Recognition of an Hpt domain by an antibody Fv

A lysine projects from a helix of the target, and the starting antibody meets it with acidic side chains from both its heavy and light chains. The target is an Hpt domain-containing protein from a Candidatus Aminicenantes bacterium. All structures and binding effects described here are computed, and none is measured.

Target sequence: MTQGKKSLEPEVIDLPSVLERIGGDETFLQELLKIYLEEFQSKVSELEKAVANQNFSAIQELGHSLKGSSANLSLLELQRVAYSIEMAGREANLGQSQENLKKIKEAFDRLRTYLADCNWWKSSE

Starting Fv: VH: EVQLVESGGGLVQPGGSLRLSCAASGFTVKNYGMNWVRQAPGKGLEWVANIEQGGDFIYYVDSVRGRFTISRDNAKNSLYLQMNSLRAEDTAVYYCARGELAIDIDGGNFFAYWGQGTLVTVSS VL: DIQMTQSPSTLSASVGDRVTITCRASQSINSYLAWYQQKPRKAPKLLIYKASTLQSGVPSRFSGSGSGTEFTLTISSLQPDDFATYYCQQNYNDIPTFGGGTKVEIK

Here is the predicted structure of the unmutated complex.
């Protein structure tokens, strides 16, 4: 049985949520996002190695770390996929680990595409 | 000014139900992780439940999973805890607490703002 | 669940004493630890987060240190207002947990 209702909530980033928590400081948000973008690249590289080596403990820890940093920045899709990576690691499920590795890369690309179109992000350069 | 005010505590028999409310002001509830933390008389603090910002993720301490339901009403800027199948060990002061963002973007809940608590007594 | 072990459970001290409270985690929590002060019939008050960062409005006699599995709260010169119960809390994962508390009593 399928629910057909499409969500209207932001899937990439909930800007009102994160901005309220940091006092509306857009410059600070940009700094946090830059840190996130750099750390994501490093952690995904580690995740690729962990999946290739079937290191489920590392998959779980990397998923947990990515979920935490995604949640703190209200990166909703990335948070959901990172949670699925953590669970795949906890359950030692290689198939789900491989599937969610692909999904988190796709979610990251959507974040980068979103940011490329944001005036407040572009002006930080 | 951030304020959290709990209500709905009282005396209830084992197996009964109770609904706690937390009215928030000075901030937008949906933009924060919101939590219930309890303290049994003369005992330490125990985190009970959390609903994360955005509402997609909900967590419970194992002892209440399946019996308690955390929820929120964004229009009323309020947090709720529906407590079913209550047991004597659920007797506690229940606090509403707002989760805070860590500065370095890696971390979970810590609590700068608390209500004053509402007492739940489960006794035959 | 990450278990937090606090010691001592009770500590007797005099005004002016240096007080140290220890908290140990059952696994590494990096620096994701908070300290709270609680007085009878009051809500807890956040003192320190991220192991060593002092919350706004907290007196500088309070300090925190540690990372990984072992953490300390230090009160450099105990004041009358500091007689209270102190709790540590990890916020490393999705299920926060508290230590058992340390009651600081007048000697």
């Amino acid at each position: 049985m399928t629910q057909g209702k499409k969500s209207l909530e932001p899937e990439v980033i909930d800007l009102p949520s994160v901005l309220e928590r940091i006092g509306g400081d857009e410059t600070f948000l940009q700094e946090l996002l830059k840190i996130y973008l750099e750390e994501f690249q490093s952690k995904v590289s580690e995740l690729e190695k962990a999946v290739a080596n079937q290191n489920f403990s590392a998959i779980q820890e990397l998923g947990h770390s990515l979920k935490g940093s995604s949640a703190n920045l209200s990166l909703l899709e990335l948070q959901r996929v990172a949670y699925s990576i953590e669970m795949a690691g906890r359950e030692a499920n290689l198939g789900q680990s491989q599937e969610n590795l692909k999904k988190i890369k796709e979610a990251f690309d959507r974040l980068r595409t979103y940011l490329a179109d944001c005036n407040w992000w572009k002006s930080s350069e | 000014e951030v304020q959290l005010v709990e209500s709905g505590g009282g005396l209830v028999q084992p197996g009964g139900s109770l609904r706690l409310s937390c009215a928030a002001s000075g901030f937008t509830v949906k933009n924060y992780g919101m939590n219930w933390v309890r303290q049994a008389p003369g005992k330490g603090l125990e985190w009970v439940a959390n609903i994360e910002q955005g509402g997609d993720f909900i967590y419970y301490v194992d002892s209440v999973r399946g019996r308690f339901t955390i929820s929120r009403d964004n229009a009323k800027n309020s947090l709720y805890l529906q407590m079913n199948s209550l047991r004597a060990e659920d007797t506690a002061v229940y606090y509403c607490a707002r989760g805070e963002l860590a500065i370095d973007i890696d971390g979970g809940n810590f609590f700068a703002y608390w209500g004053q608590g509402t007492l739940v007594t489960v006794s035959s | 669940d990450i278990q937090m072990t606090q010691s001592p459970s009770t500590l007797s001290a005099s005004v002016g004493d240096r007080v140290t409270i220890t908290c140990r985690a059952s696994q590494s929590i990096n620096s994701y630890l908070a300290w709270y002060q609680q007085k009878p019939r009051k809500a807890p008050k956040l003192l320190i987060y991220k192991a060593s960062t002092l919350q706004s409005g907290v007196p500088s006699r309070f300090s925190g240190s540690g990372s990984g599995t072992e953490f300390t709260l230090t009160i450099s010169s105990l004041q009358p207002d500091d007689f209270a119960t102190y709790y540590c809390q990890q916020n490393y994962n999705d299920i926060p947990t508290f230590g058992g508390g340390t009651k600081v009593e007048i000697k």

Numbering runs sequentially along each chain, and antibody residues are marked heavy or light. The lysine is target K67, which forms salt bridges with heavy E52 and light D94. Each variant is compared with the parent sequence, the best design up to that point.

(1) Heavy G54F places an aromatic ring in CDR-H2, where the glycine has no lasting contact with the target. The predicted effect on binding is about neutral, and the parent sequence stays. The phenylalanine lies against target D14, S17 and L76, while heavy E52 loses its salt bridge to target K67 and its hydrogen bond to Q79. The added packing may be offset by these polar losses.

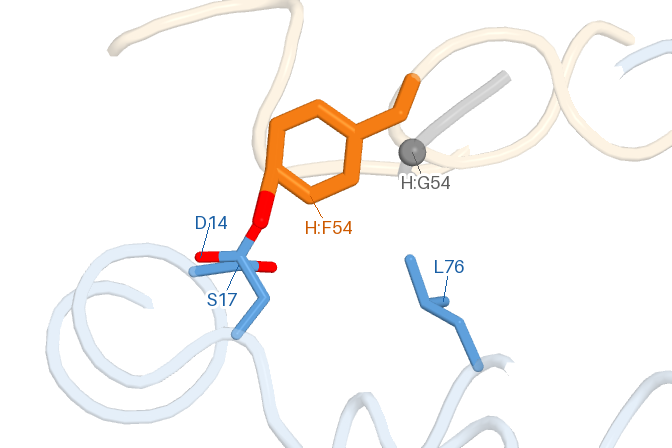
Heavy G54F is shown near target D14, S17 and L76, with the old side chain in gray, the new one in orange and the target residues in blue. Only one of the repeated predictions is pictured each time, with dashes for its possible hydrogen bonds; the discussion ignores those that don't recur across predictions.

(2) Heavy I103V shortens a CDR-H3 side chain that rests on target F28. With valine in this position, predicted affinity roughly holds, and the isoleucine is retained. The valine only grazes target F28 and L32, and the backbone of heavy D106 gains a hydrogen bond to target N72. A snug fit against F28 appears not to be essential.

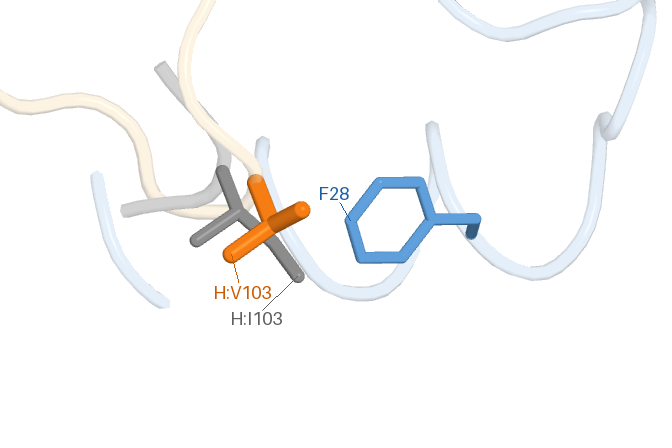
Heavy I103V is shown beside target F28.

(3) Heavy F57Y adds a hydroxyl to a CDR-H2 ring that packs against target K67, Q79, R80 and Y83. As a result, predicted affinity is gained, and the variant becomes the parent sequence. The tyrosine keeps the contacts with Q79, R80 and Y83. Heavy N31 gains a hydrogen bond to target S17, and the heavy Q53 backbone gains one to Q79, although heavy D56 loses its salt bridge to R80 and light Y92 its backbone bond to H64. Tyrosine plausibly suits a surface that is broad but polar. Its hydroxyl has no evident partner, so the benefit may come from a small shift in fit.

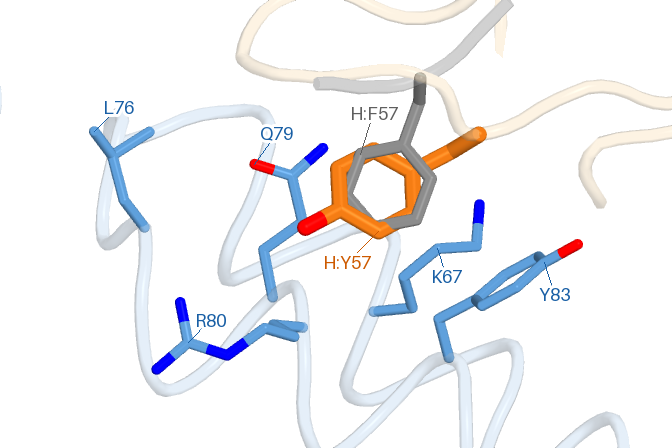
Heavy F57Y is shown with target K67, L76, Q79, R80 and Y83.

(4) Here heavy G54R + D106N is examined. The glycine merely brushes target L76 and Q79, while the CDR-H3 aspartate forms a salt bridge with target K43 and lies near the like-charged E39. Predicted binding is diminished, and the pair is set aside. The arginine pairs with target D14 and packs on L76, and the asparagine hydrogen-bonds to E39. However, the K43 salt bridge is gone, and heavy Q53 loses its packing on A71 and its backbone bond to Q79. Either substitution could be responsible. As in variant 1, a large residue at heavy 54 comes with lost contacts nearby.

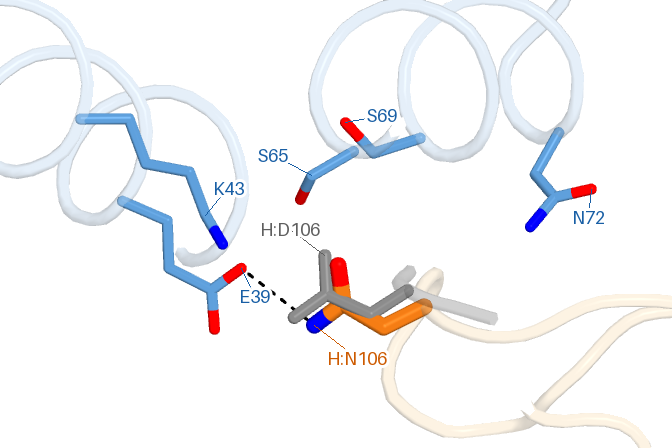
Heavy D106N is shown with target E39, K43, S65, S69 and N72.

(5) Heavy Y57R + Y59N + D106G replaces the ring on target Q79, R80 and Y83, a second tyrosine that hydrogen-bonds to target K67 and E86, and the aspartate paired with K43. The predicted effect is strongly negative, and the parent sequence stays. The variant has no reliably modelled pose, so its contacts cannot be read. Losing both rings and placing a positive charge near target R80 are plausible causes, but the substitutions cannot be separated.

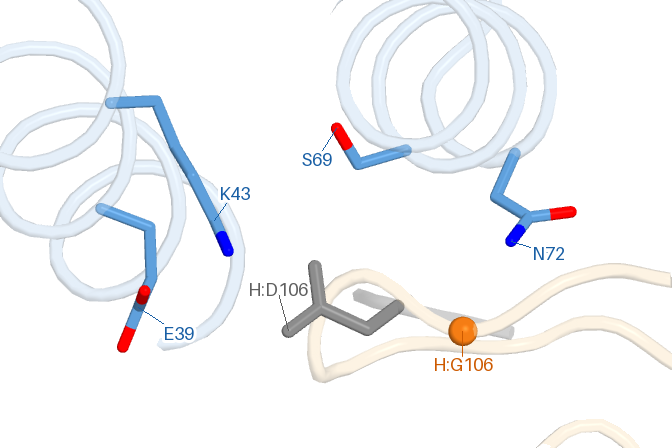
Heavy D106G is shown with target E39, K43, S69 and N72.

(6) Heavy Y32R + G54R + Y57I alters the CDR-H1 tyrosine lying on target E20 and R21, the glycine beside L76, and the tyrosine on Q79, R80 and Y83. When these enter the antibody, predicted affinity falls steeply, and none is kept. The complex cannot be modelled with confidence. Arginine at heavy 32 could be repelled by R21 as readily as attracted by E20, and isoleucine lacks the flat face of a ring, though neither explanation is tested alone.

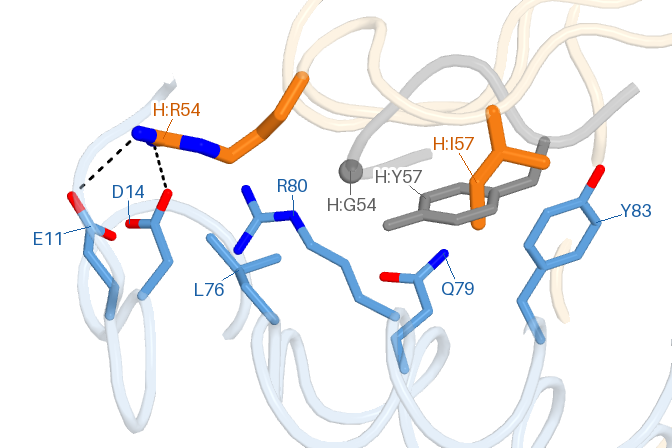
Heavy Y57I and G54R are shown with target D14, L76, Q79, R80 and Y83.

(7) Heavy L101Y + light Y92L + light P96Y changes a CDR-H3 leucine that packs on target N72 and two CDR-L3 residues with no persistent contact in the parent. Predicted affinity is gained as a result, and all three are carried forward. Heavy Y101 lies against target R21, while the new light residues still make no lasting contact. An aromatic face is a good partner for arginine, which may explain the gain, but the light substitutions could also contribute through loop shape.

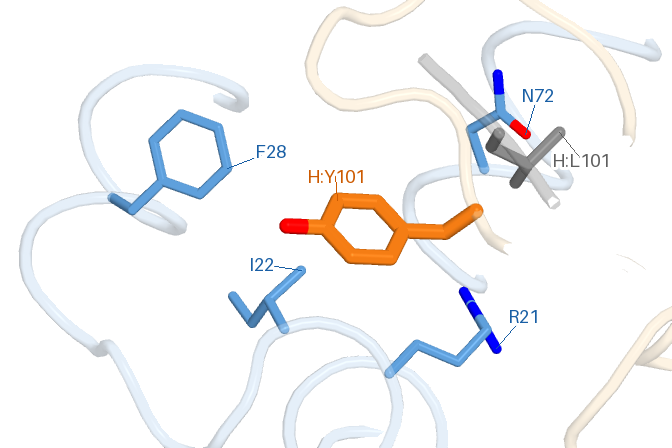
Heavy L101Y is shown with target R21, I22, F28 and N72.

(8) The next variant is heavy Y32I + I105R + D106E. Heavy Y32 contacts target E20 and R21, and heavy D106 pairs with K43. Heavy I105 sits among target L32, I35, Y36, S69 and L73, with its backbone hydrogen-bonded to N72. Predicted binding is greatly diminished, and the parent sequence stays. No dependable pose emerges. Driving a charge into the largely hydrophobic pocket around heavy 105 is probably costly, although the other substitutions may share the blame.

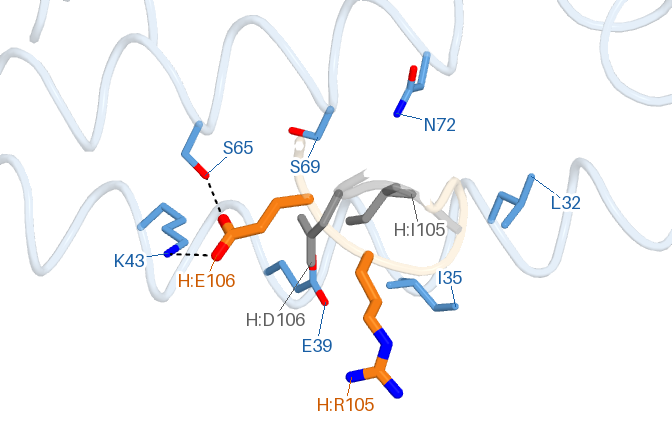
Heavy I105R and D106E are shown with target L32, I35, E39, K43 and N72.

(9) Heavy N31S + I58T changes a CDR-H1 asparagine that packs on target S17 and hydrogen-bonds to E20 and, through its backbone, to R21. The CDR-H2 isoleucine has no regular target contact. The predicted effect is positive, and both substitutions join the parent sequence. The serine preserves the asparagine's contacts and adds a hydrogen bond to S17, while the threonine stays clear of the target. A short hydroxyl side chain may fit this polar helix face more closely, but an indirect contribution from heavy T58 remains possible.

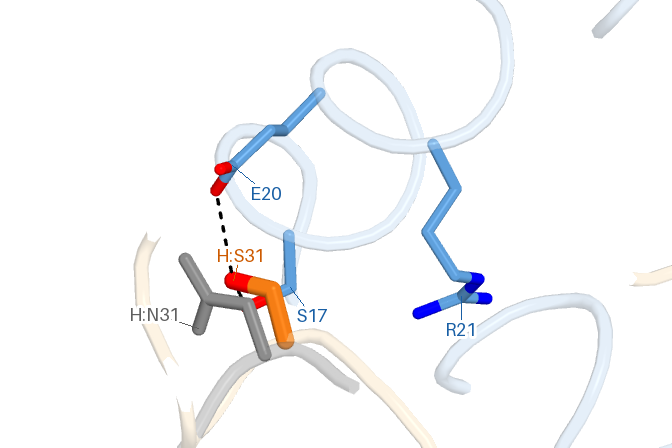
Heavy N31S is shown with target S17, E20 and R21.

(10) Heavy Q53G + light N93S removes a glutamine that packs on target R21 and A71 and hydrogen-bonds to the A71 backbone. It also shortens an asparagine that only skims target H64. With this pair, predicted affinity falls, and the parent sequence is retained. The glycine keeps just the backbone bond to target Q79, and heavy Y59 gains packing on Y83. Light S93 is as marginal as its predecessor, so the missing glutamine side chain is the likelier cause.

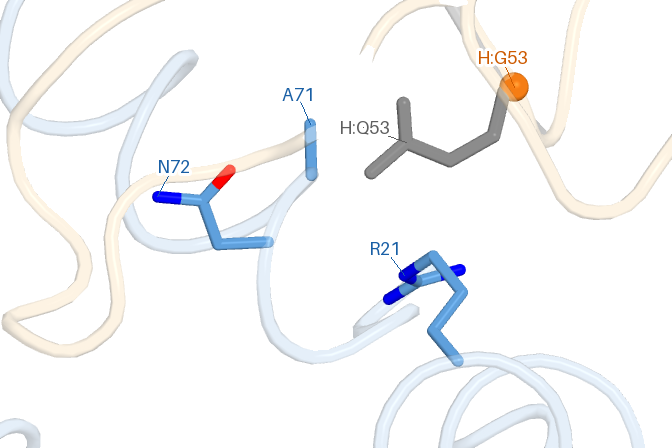
Heavy Q53G is shown with target R21, A71 and N72.

(11) Heavy F27L + I103V combines a change to a CDR-H1 phenylalanine that hardly reaches target E20 with the shortening of the isoleucine on F28. As a result, much predicted affinity is lost, and neither is kept. The modelled placement becomes unreliable. Because I103V is tolerated alone in variant 2, albeit in an earlier parent, suspicion falls on F27L. Its slight target contact does not explain the loss, but the ring may support CDR-H1 from within.

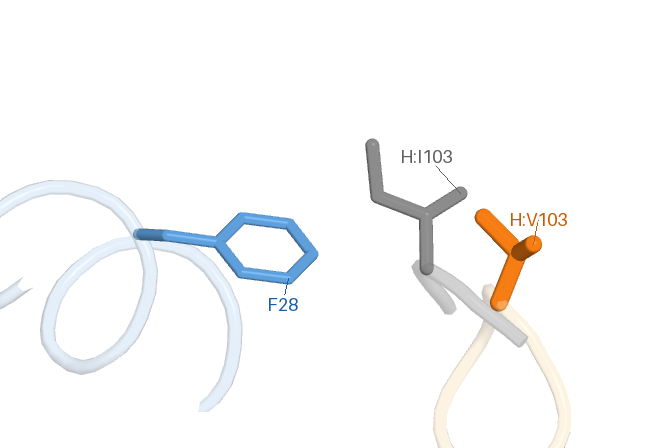
Heavy I103V is shown next to target F28.

(12) Here heavy K30R + Y57T + I105Y is examined. The lysine forms a salt bridge with target D14, the tyrosine covers Q79, R80 and Y83, and the isoleucine occupies the hydrophobic pocket. Predicted binding is sharply diminished, and the parent sequence stays. The arginine preserves the salt bridge, but the threonine packs only on Y83. Heavy Y105 keeps its backbone bond to target N72 without packing in the pocket, and heavy G107 loses its own bond to N72. Threonine seems too small for one site and tyrosine too large for the other, with their shares of the loss unresolved.

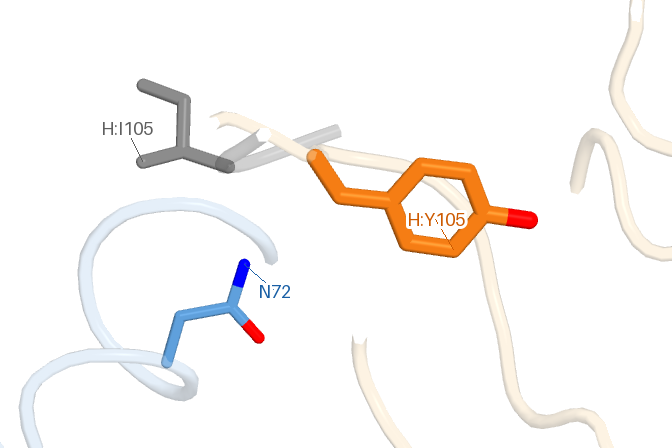
Heavy I105Y is shown near target N72, with the old binder laid onto the new pose.

(13) Heavy T28M + S31W + Y101Q replaces the threonine hydrogen-bonded to target E20, the serine bonded to S17 and E20, and the tyrosine now packed on both R21 and N72. The predicted effect is severely negative, and all three are dropped. No trustworthy pose is obtained. The substitutions all fall along one helix face, where lost hydrogen bonds, crowding by tryptophan and removal of the ring from R21 could each matter.

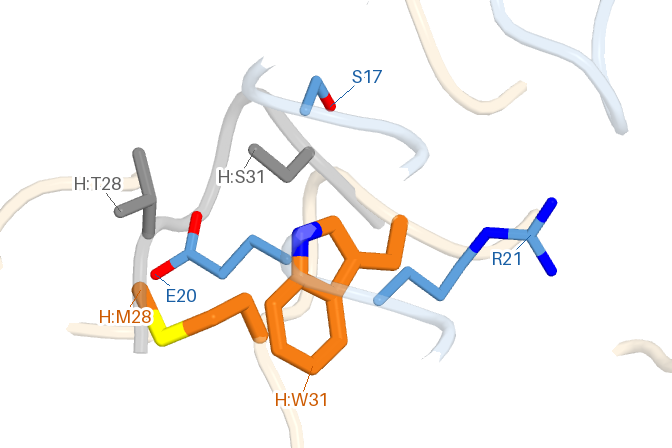
Heavy S31W and T28M are shown with target S17, E20 and R21.

(14) Heavy I103F enlarges the side chain that rests on target F28. With phenylalanine in place, predicted affinity roughly holds, and the parent sequence is unchanged. The ring reaches target R21 and I22 as well as F28. Taken with variant 2, this suggests a permissive position where extra contact brings little return.

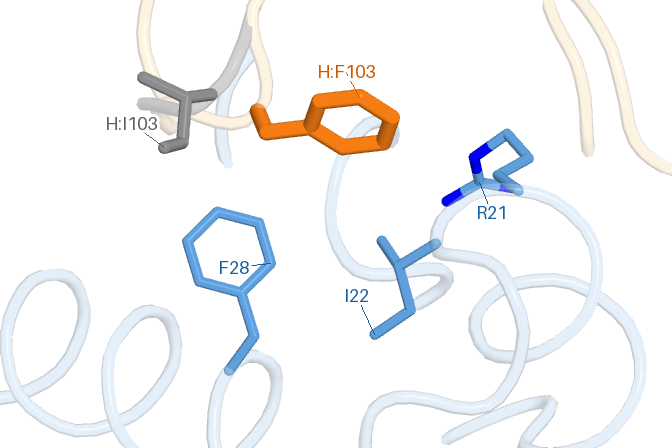
Heavy I103F is shown with target R21, I22 and F28.

(15) Heavy G55Q adds a side chain to a CDR-H2 position with no sustained target contact. As a result, predicted affinity is gained, and the substitution is kept. The glutamine hydrogen-bonds to the backbone of target L76 and packs on Q79 and R80, while its own backbone bonds to Q79. Heavy E52 gains packing on A71, and heavy Y57 gives up Q79. A long, neutral amide probably suits this spot because it can lie along polar side chains and still reach the target backbone.

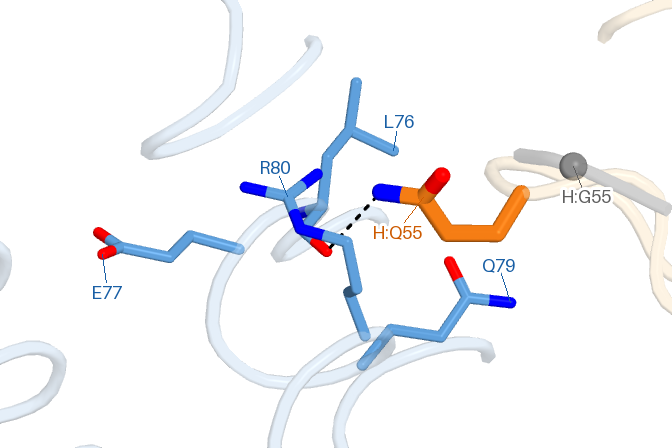
Heavy G55Q is shown with target L76, E77, Q79 and R80.

Variant 15 is the best design overall, carrying heavy N31S + G55Q + F57Y + I58T + L101Y and light Y92L + P96Y. Its interface is modelled with confidence, and its predicted binding is far better than that of the starting Fv.

Final Fv: VH: EVQLVESGGGLVQPGGSLRLSCAASGFTVKSYGMNWVRQAPGKGLEWVANIEQGQDYTYYVDSVRGRFTISRDNAKNSLYLQMNSLRAEDTAVYYCARGEYAIDIDGGNFFAYWGQGTLVTVSS VL: DIQMTQSPSTLSASVGDRVTITCRASQSINSYLAWYQQKPRKAPKLLIYKASTLQSGVPSRFSGSGSGTEFTLTISSLQPDDFATYYCQQNLNDIYTFGGGTKVEIK

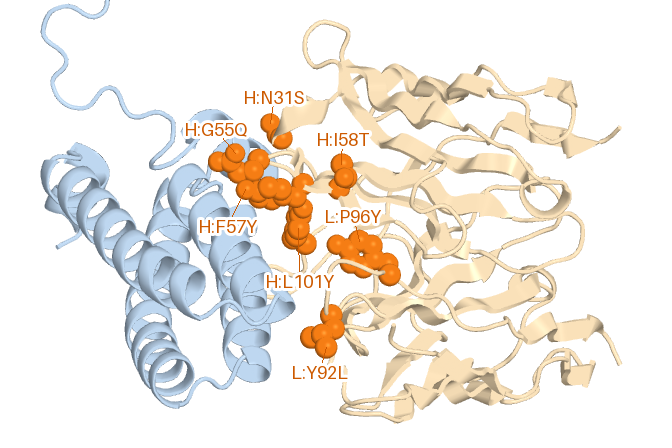
The final complex is shown with the target in pale blue, the antibody in pale orange and the side chains that differ from the start as orange spheres.

Against this target, the predictions favor small hydroxyl residues at heavy 28 and 31 for target S17 and E20, with tyrosines at heavy 32 and 101 against R21. They favor glutamines at heavy 53 and 55, which reach the target backbone, and tyrosine at heavy 57 over R80 and Y83. Acidic heavy E52 and light D94, together with heavy Y59, hold target K67, and heavy K30 pairs with D14. In CDR-H3, isoleucine at heavy 105 fills the hydrophobic pocket while the loop backbone bonds to N72. Heavy 103 accepts hydrophobic residues of several sizes.

The predictions give no reward for bulk at heavy 54. They argue against charged or oversized residues at heavy 105, removal of the glutamine side chain at heavy 53, and loss of the rings at heavy 27, 32 and 57. These cautions, like the preferences at heavy 28, 31 and 101, rest on combined substitutions and are less certain than the individually predicted gains from heavy F57Y and G55Q.